# Designing a minibinder for a MerR-type helix-turn-helix domain

The target is a MerR-type helix-turn-helix (HTH) domain-containing protein from Eubacteriales bacteria; the sequence here may be just one domain of it.

Target sequence: MQKNPKPCINTGEFARLCNTNKRTLFHYDAIGLFRPAFVDENGYRYYSENQCDLFFTIRCLQEIGMPLSEIRQYIDHRSPEALRQLLEQQKEKVRQEQEKLRRIEQVIDTKLSLVALSRQPRVQGQIGRVGLEEMPEEYLVLSPPINTGEHD

The binder is a helical miniprotein of 66 residues.

Starting sequence: SETDEAIREYKEGVRFYLREAKKKNMSKESKKLLKFFVRRFKKAAKEGDALRAFDALFLIASVVFP

Modelled complex:
């Protein structure tokens, strides 16, 4: 059983310091993403004020779409170089998504051109000259991630 | 020391982002966050904690360029 090291504050005080709420802190603890500095014999959680900077960093990484598993790996091996590498990896993932979106836009433009031709009576007999391309259905899933539970 | 040199570099970074913030029309909420993270940076730097100072610099950057 470990005594409460100084300086530590309770969950409510820490939530106020970090502009968050107890539910978020309990959730982060439960999934192992952000843990209190000390848990007393009655199960009450205490945090160090110095943990606030790491807490906000975790929130920022989640907001840019980083999977929890990668954030955890960073926490375990914190350094500016580790963060740089992680951010470069995330940047590459974002660039790949941008390219997918660009390709899908091109496919949609092709389909719109086909629709425009199908409305013109004379052109209907010349569909093969438009160079029709069928749109791959996997490109229709374009919704951005909306929660931190996505693990790719 | 390496820690002292790292913190000096981070201070230059903070100065850069504060200059960029003055050029922007930031919301009241963003200004409050910026002040908060600058306080966190100053505390970490005073305590010689390069990792926390870096975290605060990263957060300052994130508020100025969201």
């Amino acid at each position: 059983m470990q005594k409460n090291p100084k300086p530590c504050i309770n969950t409510g005080e820490f939530a106020r310091l970090c502009n968050t709420n107890k539910r978020t802190l309990f959730h982060y603890d439960a999934i192992g993403l952000f843990r209190p500095a000390f848990v007393d014999e009655n199960g009450y959680r205490y945090y160090s004020e110095n943990q606030c900077d790491l807490f906000f960093t975790i929130r920022c990484l989640q907001e840019i779409g980083m999977p929890l598993s990668e954030i955890r790996q960073y926490i375990d091996h914190r350094s500016p170089e580790a963060l740089r590498q992680l951010l470069e990896q995330q940047k590459e993932k974002v660039r790949q998504e941008q390219e997918k979106l660009r390709r899908i836009e091109q496919v949609i433009d092709t389909k719109l051109s086909l629709v425009a031709l199908s409305r013109q009576p004379r052109v209907q007999g010349q569909i093969g000259r438009v160079g029709l391309e069928e749109m791959p259905e996997e490109y229709l899933v374009l919704s951005p991630p909306i929660n931190t539970g996505e693990h790719d | 020391s390496e820690t002292d040199e790292a913190i000096r570099e981070y201070k230059e970074g903070v100065r850069f982002y504060l200059r960029e913030a003055k050029k922007k029309n930031m919301s009241k909420e963003s200004k409050k966050l910026l002040k908060f993270f600058v306080r966190r940076f100053k505390k970490a730097a005073k305590e010689g904690d390069a990792l926390r100072a870096f975290d605060a610099l990263f957060l300052i950057a994130s508020v100025v360029f969201p």

The site is a mostly helical surface between target Glu49 and Leu87. It combines nonpolar residues such as Phe56, Pro80 and Leu83 with polar Asn50, acidic Asp53 and basic Arg78, which lies in a loop. The starting binder meets it mainly with helices 2 and 3.

All structures and outcomes here are computed predictions, untested by experiment. Each mutant is built from, and compared with, the best design so far, called the parent. Mutations are always in the binder.

## 1. Tyr10, Phe37 and Phe54

Is the mutant combining Tyr10 to Met, Phe37 to Leu and Phe54 to Lys predicted to improve on the parent?

No, it is a large step backward, with no reliable binding pose. In the parent, Tyr10 grazes target Pro80, Phe37 rests on target Phe56, and Phe54 lies against target Pro80 and Leu83. Placing a charge on that nonpolar patch may be costly, but the three mutations cannot be judged separately.

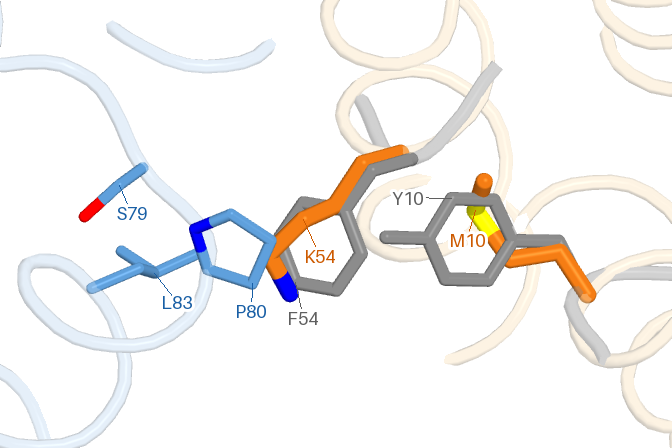
Phe54 to Lys and Tyr10 to Met, overlaid on the parent's pose near target Ser79, Pro80 and Leu83, with old side chains gray, new ones orange and target residues blue. Each close-up shows one of several predicted models, with close polar atoms joined by dashes; the text goes by what most predictions agree on, which may be fewer bonds.

## 2. Ser62

Is Ser62 to Thr bad news for predicted binding?

No, it is neutral, and the parent stays. Either side chain only brushes target Cys60, so the extra methyl group on helix 3 seems to matter little. Binder Phe36 loses touch with target Leu17 at no apparent cost.

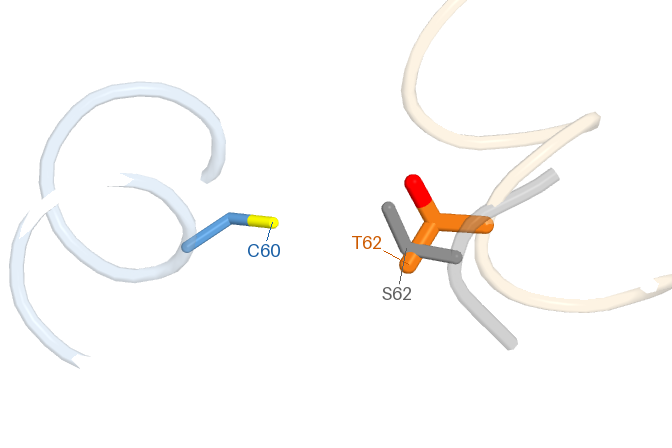
Ser62 to Thr beside target Cys60.

## 3. Phe37, Gly48 and Leu51

Does combining Phe37 to Tyr, Gly48 to Arg and Leu51 to Asp enhance predicted binding?

Yes, it does, and this mutant becomes the parent. Tyr37 keeps a ring against target Phe56, while loop position 48 has no lasting target contact before or after. Asp51, like the leucine, lies against target Arg78, and it adds a backbone hydrogen bond there. Binder Tyr10 also settles onto target Pro80. An acid beside an arginine is plausible chemistry, but no single mutation can claim the gain.

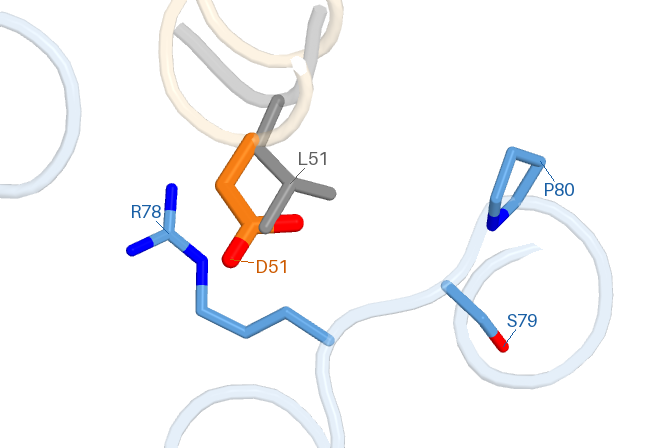
Leu51 to Asp with target Arg78, Ser79 and Pro80.

## 4. Lys43

Is the Lys43 to Val mutant predicted to be an improvement?

No, it is far worse and has no dependable pose. Lys43, on helix 2, hydrogen-bonds to target Asn50, though it sits near the like charge of target Lys6. Valine removes that repulsion, but it cannot make the bond and is a poorer helix former, and these costs may dominate.

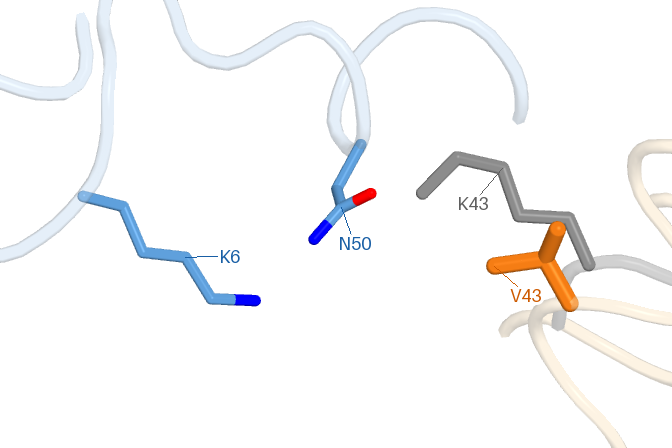
Lys43 to Val near target Lys6 and Asn50.

## 5. Asp55

Does Asp55 to Trp spell trouble for predicted binding?

Yes, binding suffers badly, and the model cannot place the binder with confidence. Asp55, on helix 3, touches target Asp53, hydrogen-bonds to target Tyr74 and forms a salt bridge with target Arg78. A bulky, neutral ring cannot replace that charge pair and probably crowds the space.

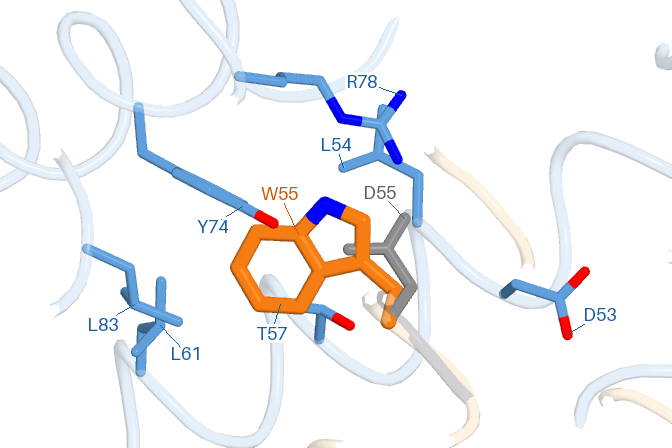
Asp55 to Trp, overlaid on the parent's pose among target Asp53, Thr57, Tyr74 and Arg78.

## 6. Arg52, Asp55 and Phe58

Do Arg52 to Lys, Asp55 to Ala and Phe58 to Tyr together strengthen predicted binding?

No, they reduce it sharply, leaving no trustworthy pose. In the parent, Arg52 bonds to target Asn50 and Asp53, Asp55 pairs with target Arg78, and Phe58 nestles among target Thr57, Cys60, Leu61 and Leu83. The mutant alters one salt bridge, removes another and brings a hydroxyl to a largely nonpolar pocket. Any of these could be responsible.

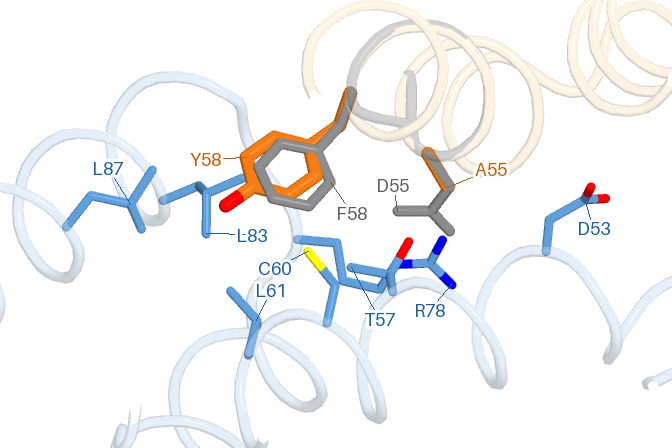
Phe58 to Tyr and Asp55 to Ala, overlaid on the parent's pose near target Thr57, Cys60, Leu61, Arg78 and Leu83.

## 7. Ala56

Is the Ala56 to Leu mutant expected to outperform the parent?

Yes, it is an improvement and is carried forward. Ala56, on helix 3, makes no consistent target contact, whereas leucine reaches target Asp53. Binder Asp55 trades its contact with Asp53 for one with target Thr57. The larger side chain probably fills spare room, outweighing the loss of some hydrogen bonding to target Asn50.

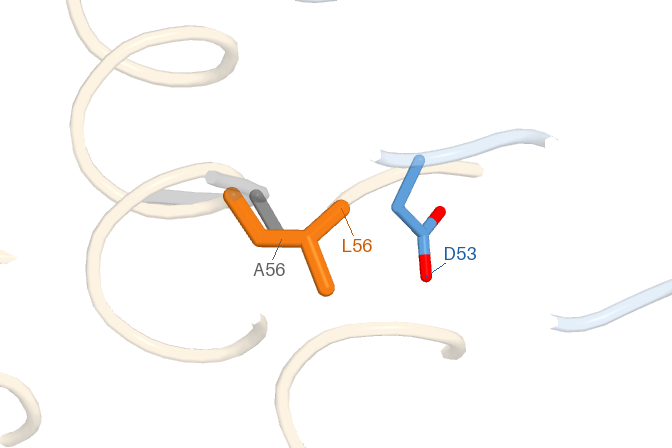
Ala56 to Leu beside target Asp53.

## 8. Arg52

Is Arg52 to Lys bad news for predicted binding?

Yes, very bad: no convincing pose remains. Arg52 lies against target Asn50, hydrogen-bonds to it and forms a salt bridge with target Asp53. Lysine keeps the positive charge, so charge alone appears insufficient. Arginine's longer reach and flat guanidinium group may be what let it engage both residues.

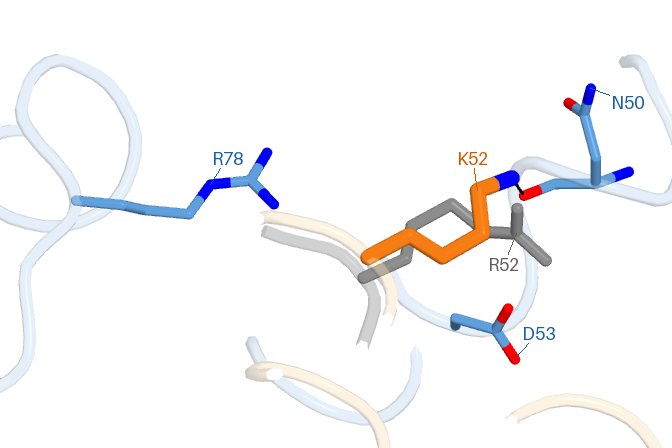
Arg52 to Lys with target Asn50, Asp53 and Arg78.

## 9. Arg40, Arg52 and Leu56

Does the mutant with Arg40 to Tyr, Arg52 to Lys and Leu56 to Lys enhance predicted binding?

No, it weakens it greatly, and the pose becomes uncertain. All three original residues meet target Asp53, the arginines through salt bridges, and Arg40 also hydrogen-bonds to the backbone of target Glu49. Since Arg52 to Lys is so damaging alone, this mutant says little about the other two mutations.

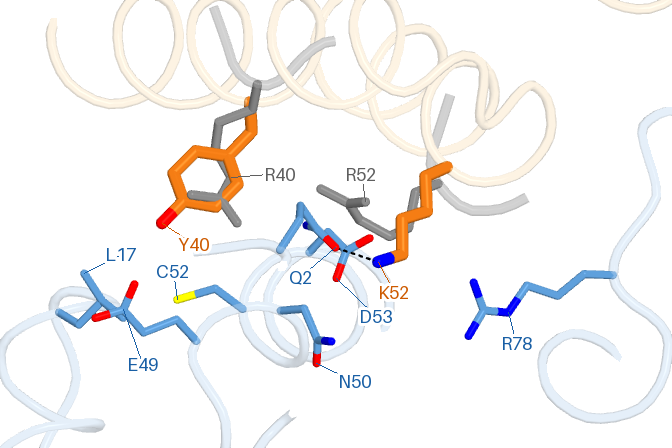
Arg40 to Tyr and Arg52 to Lys near target Glu49, Asn50, Cys52 and Asp53.

## 10. Leu59

Is the Leu59 to Met mutant predicted to be an improvement?

No, it is a step backward. Both side chains rest on target Phe56, but their neighbors on helix 3 shift: Asp55 loses target Thr57 and Tyr74 while regaining Asp53, and Phe58 loses target Leu61. Branched leucine may seat the helix better than flexible methionine does.

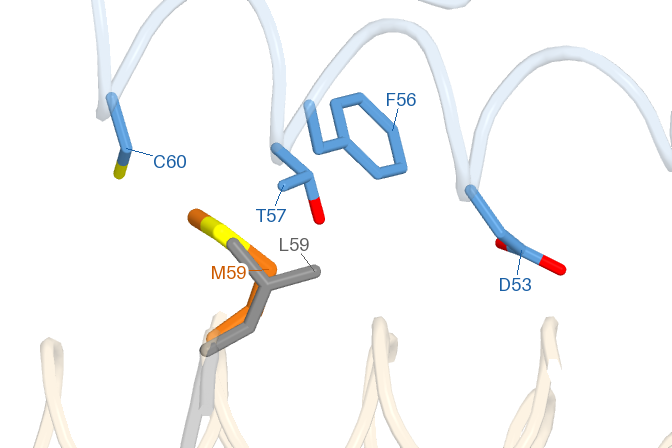
Leu59 to Met with target Asp53, Phe56, Thr57 and Cys60.

## 11. Phe54

Does Phe54 to Ala hurt predicted binding?

No, binding rises, and this mutant becomes the parent. The ring's contacts with target Pro80 and Leu83 give way to an alanine contact with target Arg78. On binder helix 1, Ala6 and Glu9 now reach target Pro80, and Glu9 forms a salt bridge with target Arg84. The ring may have been holding that helix away. The gain comes despite lost hydrogen bonds to target Asn50 and Tyr74.

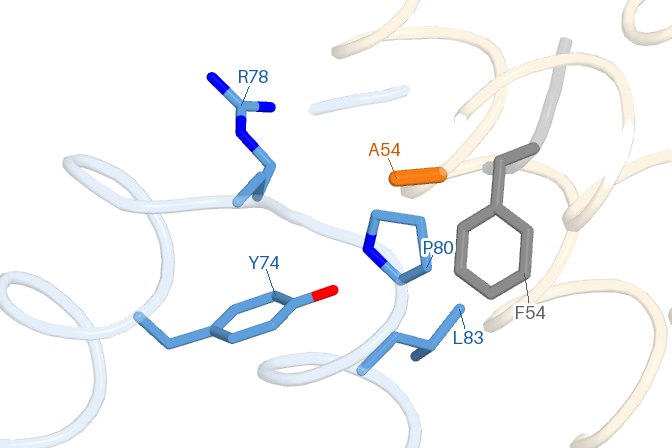
Phe54 to Ala among target Tyr74, Arg78, Pro80 and Leu83.

## 12. Asp55

Does Asp55 to Arg enhance predicted binding?

No, it reduces it severely, with no credible pose. Asp55 now fits among target Asp53, Leu54, Thr57 and Arg78, keeping its salt bridge to the last. Arginine is much larger and would turn that attraction into repulsion. As with tryptophan, the likely problem is losing a compact acid from a tight space.

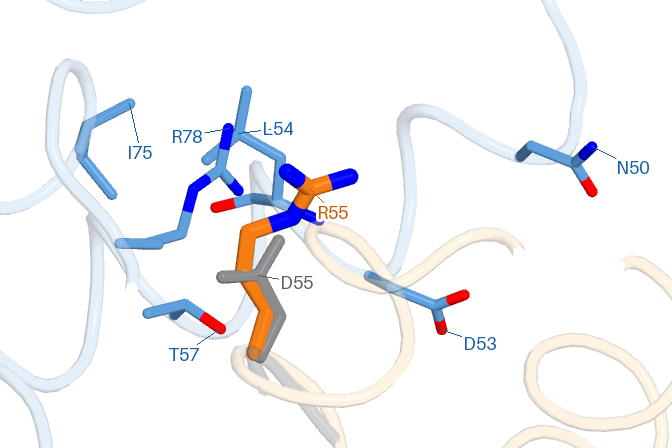
Asp55 to Arg, overlaid on the parent's pose near target Asp53, Leu54, Thr57 and Arg78.

## 13. Leu56

Is the Leu56 to Gln mutant expected to do better than the parent?

No, it is a large step backward. Glutamine keeps leucine's contact with target Asp53 and even adds a hydrogen bond to it, but binder Tyr37 loses target Phe56 and binder Asp55 loses target Thr57. Considered with the earlier alanine, this suggests that the position favors nonpolar bulk, and that a new hydrogen bond need not repay disturbed packing.

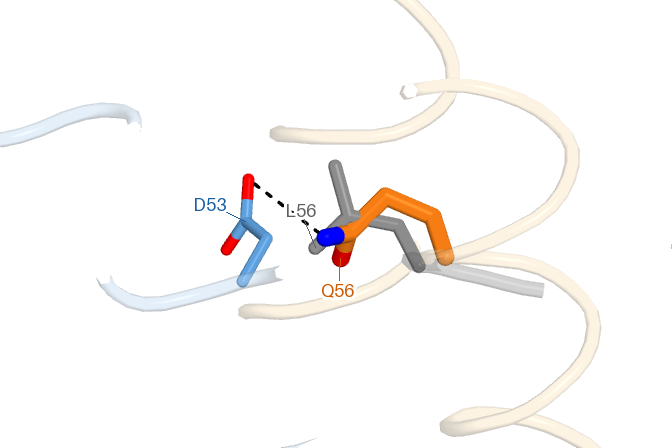
Leu56 to Gln beside target Asp53.

## 14. Glu9, Arg52 and Asp55

Are Glu9 to Ile, Arg52 to Lys and Asp55 to Tyr together bad news for predicted binding?

Yes, binding suffers greatly, and no reliable pose emerges. The original residues form salt bridges with target Arg84, Asp53 and Arg78, respectively. Other substitutions at 55 and the same one at 52 are already very costly alone, so the effect of replacing Glu9 remains unknown.

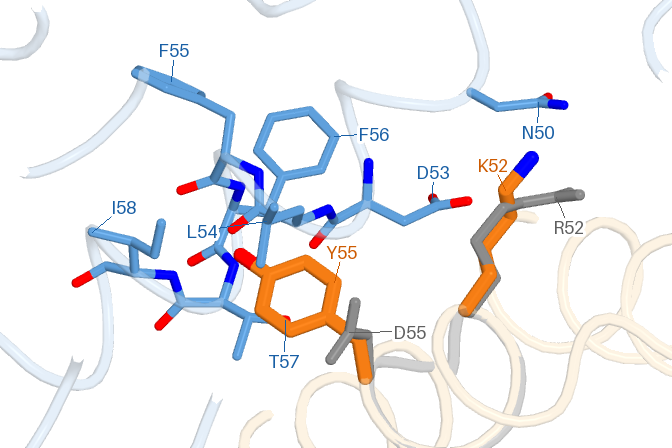
Asp55 to Tyr and Arg52 to Lys, overlaid on the parent's pose near target Asn50, Asp53, Leu54 and Thr57.

## 15. Tyr10

Does Tyr10 to Leu strengthen predicted binding?

No, it reduces it greatly. Tyr10 now covers target Ser79, Pro80 and Leu83, whereas leucine makes no steady contact. Binder Ala6 and Glu9 also lose target Pro80, and binder Asp51 loses a salt bridge it has by now formed with target Arg78. Contacts gained elsewhere do not compensate, suggesting that the long aromatic side chain anchors helix 1.

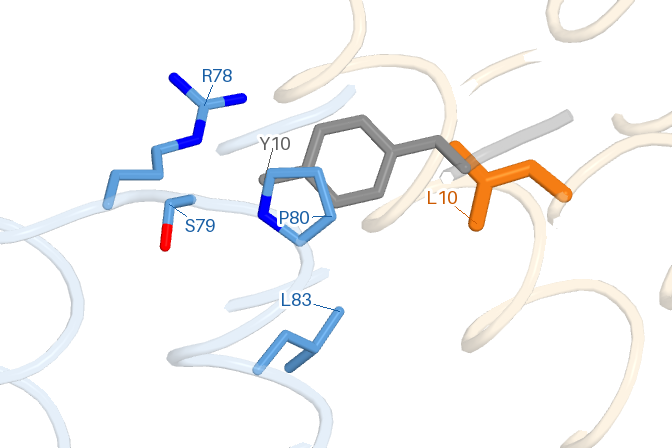
Tyr10 to Leu near target Arg78, Ser79, Pro80 and Leu83.

## 16. Lys43

Is the Lys43 to Arg mutant predicted to be an improvement?

No, it is roughly equal, and the parent stays. Lys43 no longer has a persistent target contact, and arginine only skims target Asn50. Binder Tyr37 slips off target Phe56 without an evident penalty. Unlike valine, arginine preserves a long, charged, helix-friendly side chain, which may be enough here.

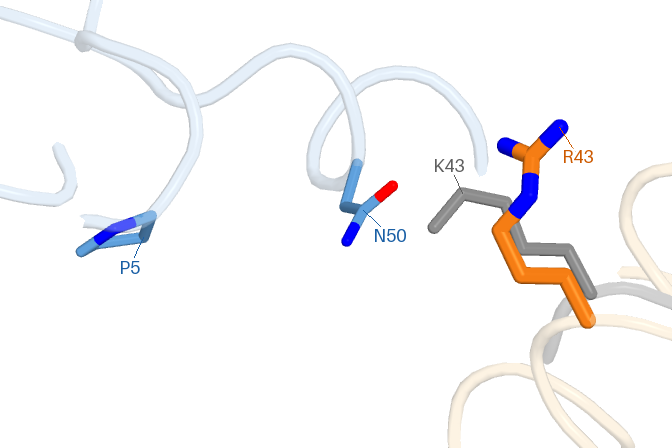
Lys43 to Arg near target Pro5 and Asn50.

## 17. Asp51

Is Asp51 to Gln bad news for predicted binding?

Yes, binding suffers badly. Glutamine still lies against target Arg78 but cannot keep the aspartate's salt bridge, and binder Ala6 loses target Pro80. The starting design manages with a neutral leucine here, but the present arrangement appears to depend on the charge.

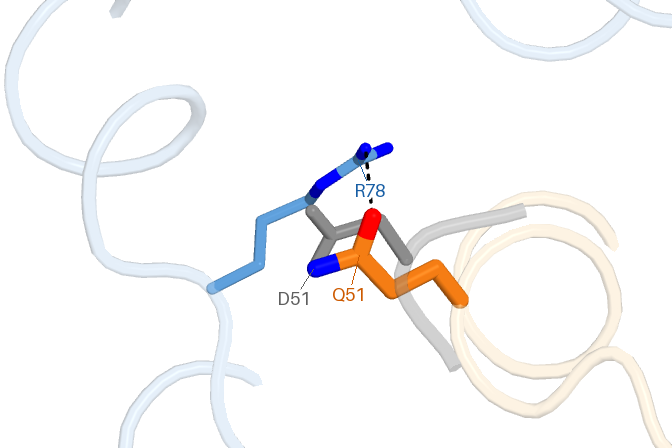
Asp51 to Gln beside target Arg78.

## What the target wants from a binder

The best design is mutant 11, predicted to bind far better than the start and with a confidently modelled interface. It carries Phe37 to Tyr, Gly48 to Arg, Leu51 to Asp, Phe54 to Ala and Ala56 to Leu.

Final sequence: SETDEAIREYKEGVRFYLREAKKKNMSKESKKLLKFYVRRFKKAAKERDADRAADLLFLIASVVFP

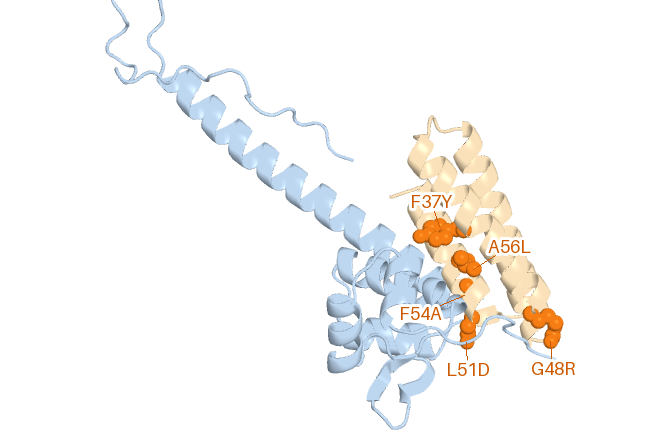
The final complex, with the target pale blue, the binder pale orange and side chains that differ from the start as orange spheres.

The predictions favor a binder that answers the target's charges precisely. Compact acids at binder positions 51 and 55 pair with target Arg78, while arginines at 40 and 52 pair with target Asp53. Binder Glu9 adds a bridge to target Arg84, though neither Glu9 nor Arg40 is tested alone.

Around these pairs, the predictions favor well-fitted packing: leucine at 56 against target Asp53, leucine at 59 on target Phe56, and tyrosine at 10 over target Pro80, with a small residue at 54 apparently letting helix 1 approach. Binder Phe58 sits among target Thr57, Cys60, Leu61, Leu83, Leu86 and Leu87, with binder Leu57 also touching Leu83 and binder Tyr37 on target Phe56, although no mutant isolates their contributions. Binder position 43 accepts lysine or arginine, and position 62 serine or threonine.

The predictions argue against bulky replacements for the acid at 55, glutamine at 51 or 56, and valine at 43. Even seemingly mild swaps are best avoided at the main contacts, notably lysine at 52, methionine at 59 and leucine at 10.